Student: Which surface of the target does this antibody Fv cover? The target is thioredoxin from Marinifilaceae: MRKIESAQELDNLLKEDKAIMLDFYADTCPPCQALMPTIEKLAEEYKGKIDIQKVDVHKFPKLRTKYGIGSIPTLLFIKESEIVDKTVGVIAESALKEKLDNLLHA

The starting design is: VH: QVQLVQSGAEVKKPGASVKVSCKASGYTFTFYTINWVRQAPGQGLEWMGEINANNGIAYYDEKFQGRVTMTRDTSISTAYMELSRLRSDDTAVYYCARDTLVIPIGLNYWGQGTTVTVSS VL: DIQMTQSPSFLSASVGDRVTITCRASQSIGKELAWYQQKPEKAPKRLIYKASTLQSGVPSRFSGSGSGTEFTLTISSLQPEDFATYYCQQSELLPLTFGQGTKLEIK

Tutor: It covers parts of two helices, the neighboring strands and nearby loops. Every structure and binding effect here is computed, not measured. Numbering is sequential along each chain. HC and LC mark the binder's heavy and light chains, and unmarked residues are the target's.

Student: The first step is HC V102S. The valine sits against L14, I78, S81, E82 and I83, and its backbone hydrogen-bonds to K66. Keep, cut, or indifferent?

Tutor: Cut; predicted binding worsens greatly, and the variant has no reliable placement on the target. Serine is probably too small and polar for this partly hydrophobic patch.

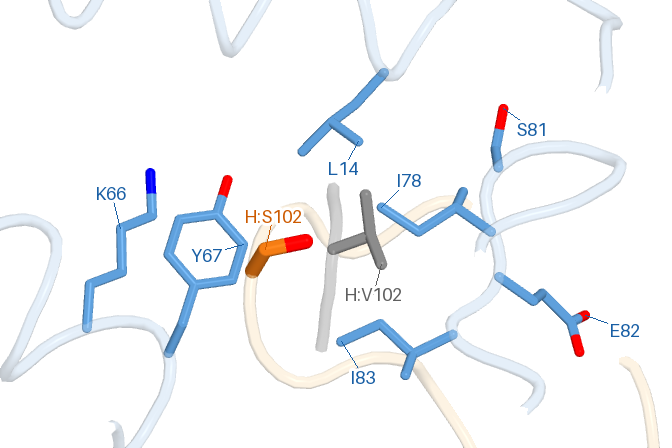
HC V102S, with the old side chain gray, the new one orange, and target residues including L14, I78 and I83 blue. Throughout, dashed lines are the polar contacts of just the one model drawn; a bond that most other predictions lack is treated as absent in the text.

Student: Next is HC N55D + T100A + I103L. HC N55 and HC T100 hydrogen-bond to the backbones of T65 and S81 respectively, while HC I103 touches L14, K15 and S81. Would binding suffer?

Tutor: Yes, it is expected to suffer badly, and no trustworthy complex emerges. Alanine lacks threonine's hydroxyl and aspartate lacks asparagine's donor group, so lost hydrogen bonds are plausible, but no single substitution can be blamed.

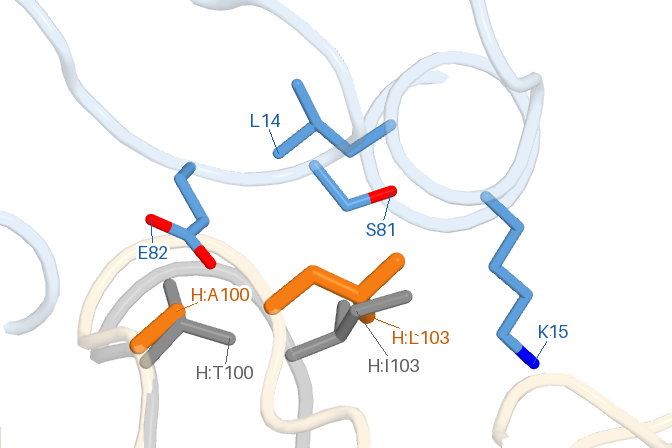
HC T100A + I103L beside target L14, K15, S81 and E82.

Student: LC T53 has no steady contact with the target. What does LC T53K do to the interaction?

Tutor: It tightens the modelled interaction, making this the best design so far. The lysine forms a salt bridge with D17, although HC L101 eases off Y67. A long, positive side chain apparently reaches a carboxylate that threonine cannot.

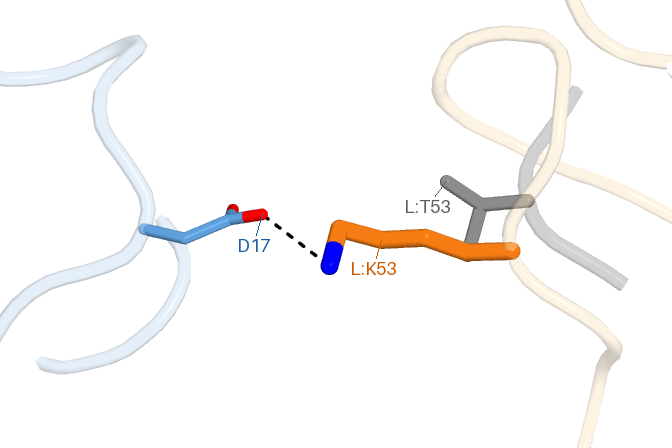
LC T53K beside target D17.

Student: In that design, LC K50 also pairs with D17, and hydrogen-bonds to S81 and the K15 backbone. What is your call on LC K50L?

Tutor: Cut; computed binding is far worse. Leucine only grazes K15, and the salt bridge from LC E92 to K15 disappears. New contacts elsewhere, including HC R98 with E82, do not compensate. This polar spot seems to need lysine's charged, hydrogen-donating tip.

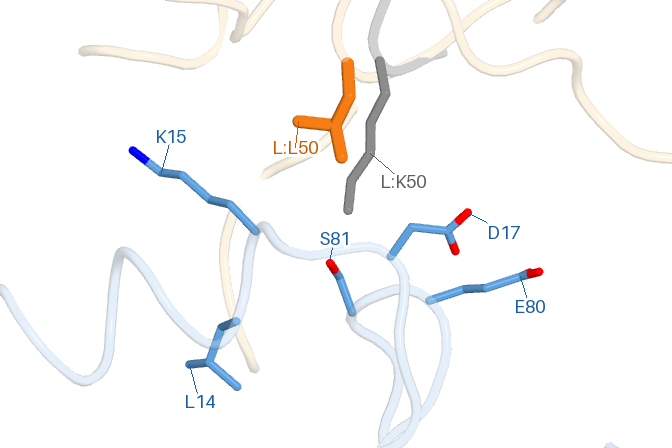
LC K50L with target K15, D17 and S81.

Student: HC T100 bonds to S81 and lies against E82, and HC I103 meets L14, K15 and S81. Would HC T100P + I103V hurt binding?

Tutor: Yes, predicted binding suffers. Proline keeps E82 and valine keeps L14 and K15, but both let go of S81. Proline's inability to donate a hydrogen bond may matter, though the two effects are not separated.

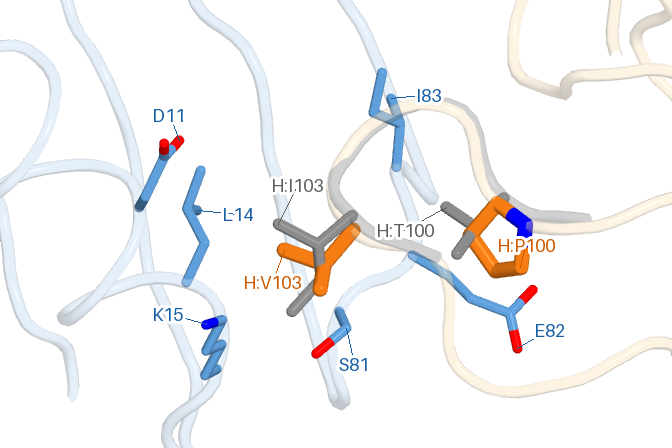
HC T100P + I103V near target L14, K15, S81 and E82.

Student: Say what HC V102Y + I103E does. The old pair spans L14, K15, I78 and S81 through I83.

Tutor: It sharply loosens the predicted interaction, leaving no dependable binding geometry. Tyrosine may be too bulky for valine's niche, and glutamate would bring a charge near the hydrophobic L14.

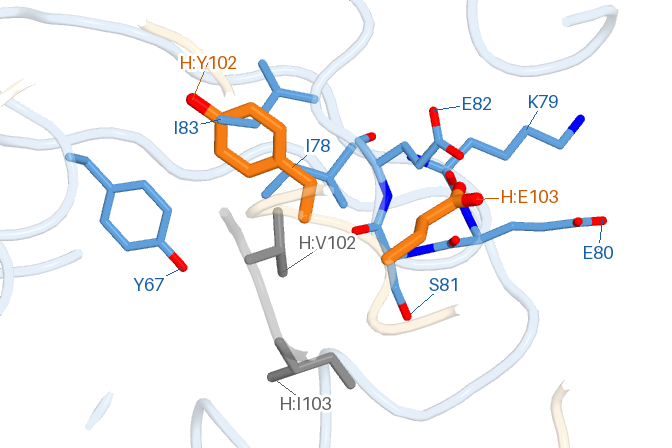
HC V102Y + I103E laid onto the earlier design's pose, with target Y67, I78, S81 and I83.

Student: HC F31 rests on I83 and K86. Keep, cut, or indifferent for HC F31N?

Tutor: Cut; modelled binding falls steeply. Asparagine touches only I83. A small amide is probably a poor replacement for a broad aromatic face on this strand.

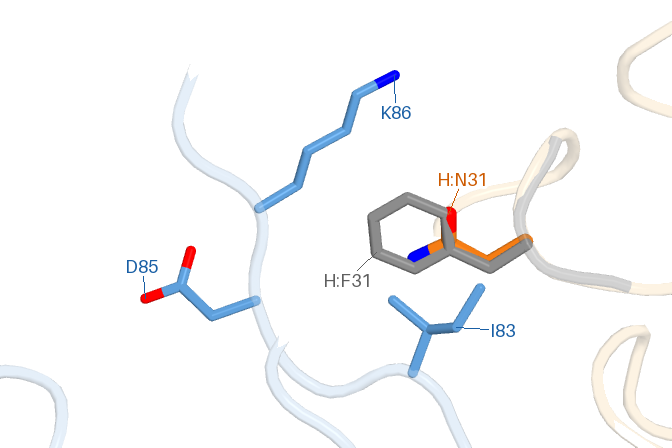
HC F31N against target I83, D85 and K86.

Student: HC N54 hydrogen-bonds to the Y67 backbone, while HC L101 just brushes K66, Y67 and I83. If HC N54H + L101I were made, would binding suffer?

Tutor: Yes, severely, by the prediction. Yet histidine contacts G68 and bonds to its backbone, while isoleucine settles against Y67 and I83 and makes a backbone hydrogen bond to K66. These contacts do not explain the loss.

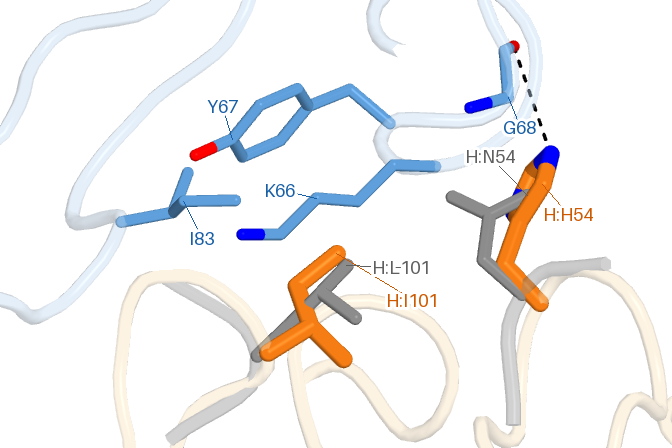
HC N54H + L101I with target K66, Y67, G68 and I83.

Student: What does HC F31M + HC V102Y + LC Y49H do? HC F31 covers I83 and K86, HC V102 fills the patch around I78, and the framework residue LC Y49 skims E80.

Tutor: It greatly loosens the computed interaction, and the binder's position becomes uncertain. Both variants with HC V102Y fare very poorly, which suggests crowding, but neither tests it alone.

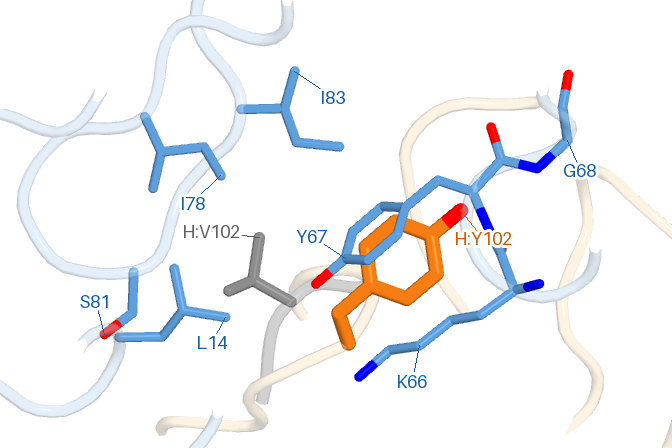
HC V102Y laid onto the earlier design's pose, among target L14, Y67, I78 and I83.

Student: Give me a call on HC F31A, which removes the ring lying on I83 and K86.

Tutor: Cut; predicted binding is much worse, with no convincing complex. As with asparagine, the likely cause is too little nonpolar surface to cover the strand.

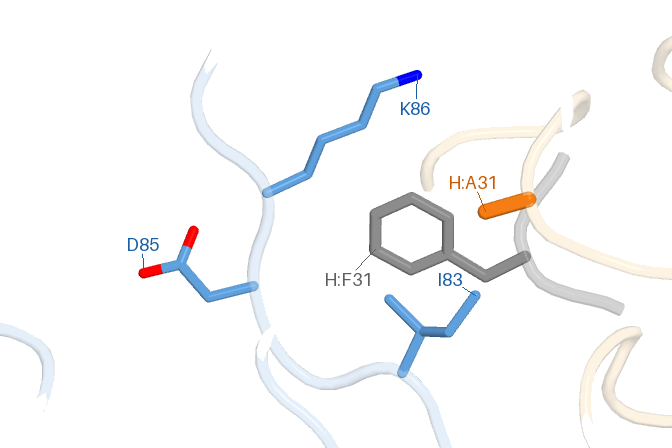
HC F31A near target I83, D85 and K86.

Student: Now HC F31W + HC I103V + LC E32M. The phenylalanine touches I83 and K86, the isoleucine L14, K15 and S81, and the glutamate K15. Would binding suffer?

Tutor: No, it is actually predicted to improve, and all three join LC T53K in the best design so far. Tryptophan lies across I83, V84 and D85, valine retains L14 and K15, and methionine stays against K15. A larger ring plausibly covers the strand better, which fits the losses with small residues, but the credit belongs to the trio.

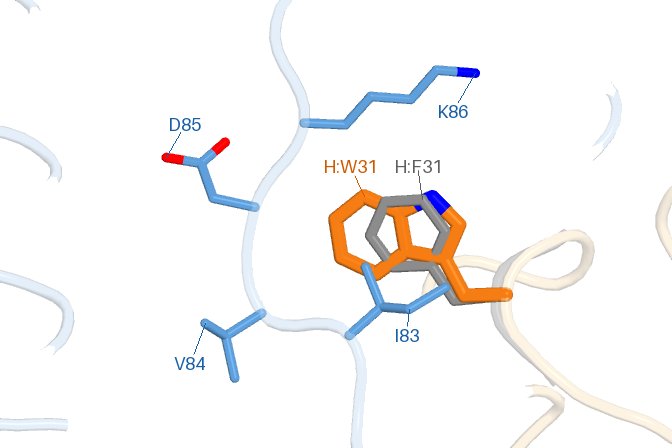
HC F31W along target I83, V84, D85 and K86.

Student: HC T100 still bonds to the S81 backbone and touches S81 and E82. Say what HC T100K does.

Tutor: It loosens the modelled interaction a great deal, despite a new salt bridge with E82. The hydrogen bond moves to the E80 backbone, and LC M32 leaves K15. Proline also gives up the S81 bond, so threonine's short reach to that backbone may be worth more than an added charge pair.

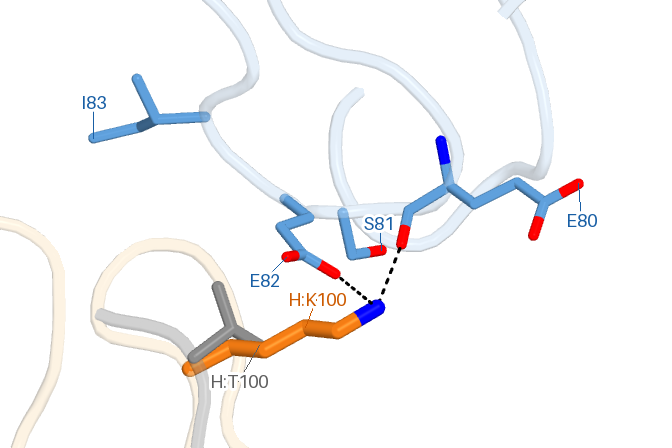
HC T100K beside target E80, S81 and E82.

Student: HC N54 bonds to the Y67 backbone, and HC L101 lightly contacts K66 and Y67. Keep, cut, or indifferent for HC N54V + L101I?

Tutor: Keep; predicted binding improves, giving a new best design so far. Valine trades the hydrogen bond for packing against Y67 and G68. Isoleucine meets Y67 and I83, and its backbone bonds to K66. The same isoleucine does badly alongside HC N54H, so the partner probably matters, though those designs also differ elsewhere.

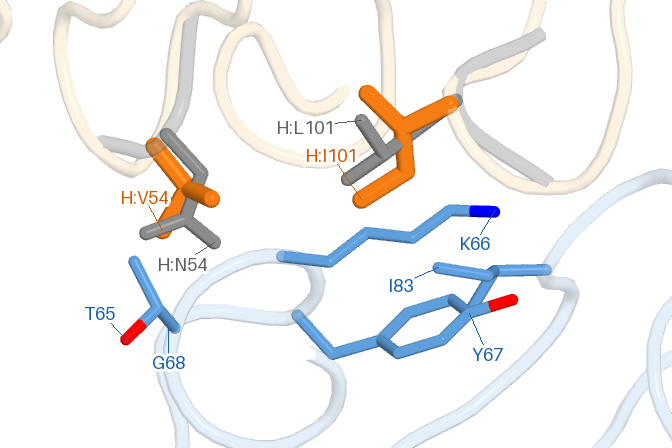
HC N54V + L101I with target K66, Y67, G68 and I83.

Student: With HC V54 now against Y67 and G68, would reverting it through HC V54N hurt binding?

Tutor: Yes, computed binding suffers, so valine stays. Asparagine regains its bond to the Y67 backbone but loses the packing. This step isolates valine's contribution: a compact nonpolar group seems to serve better than an amide, which must shed water to make its bond.

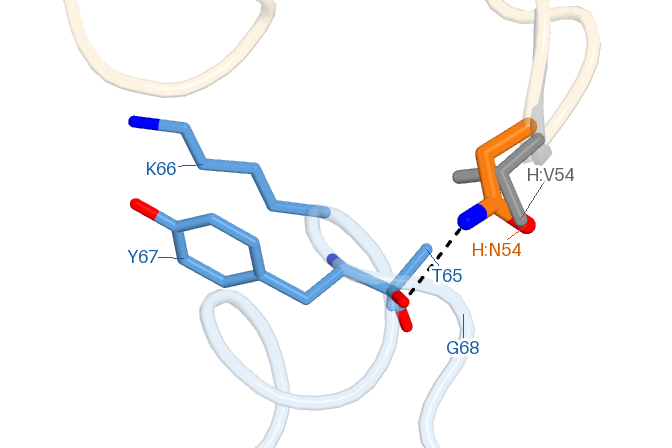
HC V54N near target Y67 and G68.

Student: HC Y32 hydrogen-bonds to E82, and HC I105 leans on S81. What does HC Y32H + I105H do to the interaction?

Tutor: It loosens it in the prediction. HC H105 touches S81 and bonds to E82, but HC H32 hardly reaches E82. The new bond may not repay the loss of tyrosine's, though either substitution could be responsible.

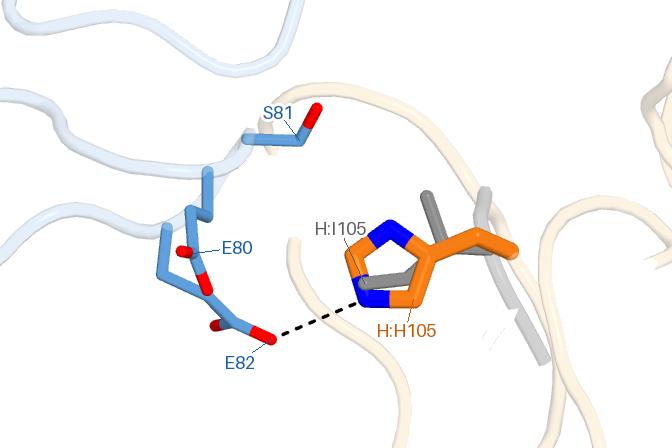
HC I105H beside target E80, S81 and E82.

Student: Which design comes out best overall?

Tutor: The one with HC F31W + N54V + L101I + I103V and LC E32M + T53K, which is predicted to bind far better than the start. Its sequence is: VH: QVQLVQSGAEVKKPGASVKVSCKASGYTFTWYTINWVRQAPGQGLEWMGEINAVNGIAYYDEKFQGRVTMTRDTSISTAYMELSRLRSDDTAVYYCARDTIVVPIGLNYWGQGTTVTVSS VL: DIQMTQSPSFLSASVGDRVTITCRASQSIGKMLAWYQQKPEKAPKRLIYKASKLQSGVPSRFSGSGSGTEFTLTISSLQPEDFATYYCQQSELLPLTFGQGTKLEIK

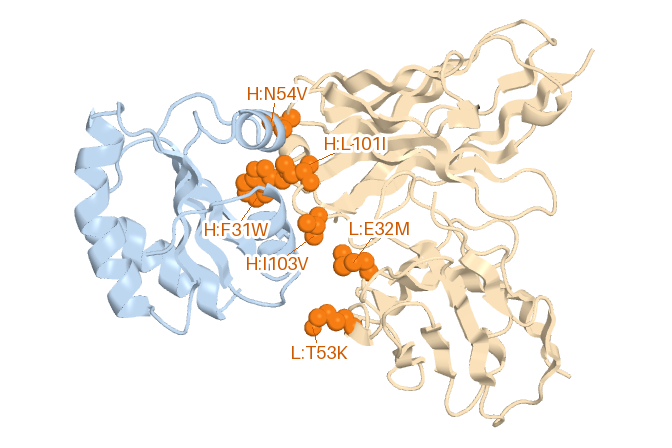
The whole final complex, with the target pale blue, the binder pale orange, and side chains that differ from the start as orange spheres.

Student: So what does this target want from a binder?

Tutor: The predictions favor a compact hydrophobic center, with HC V102 against L14, I78 and I83. Around it they favor a large aromatic at HC 31 along the I83 strand, and valine at HC 54 against Y67 and G68. HC W31, HC I101, HC V103 and LC M32 all fit, though their gains come only in combinations.

On the polar side, they favor lysines at LC 50 and LC 53 facing D17, threonine at HC 100 for the S81 backbone, and probably tyrosine at HC 32 for E82. They argue against small residues at HC 31, serine and perhaps bulky rings at HC 102, leucine at LC 50, and trading the hydrogen bond of HC T100 for a salt bridge.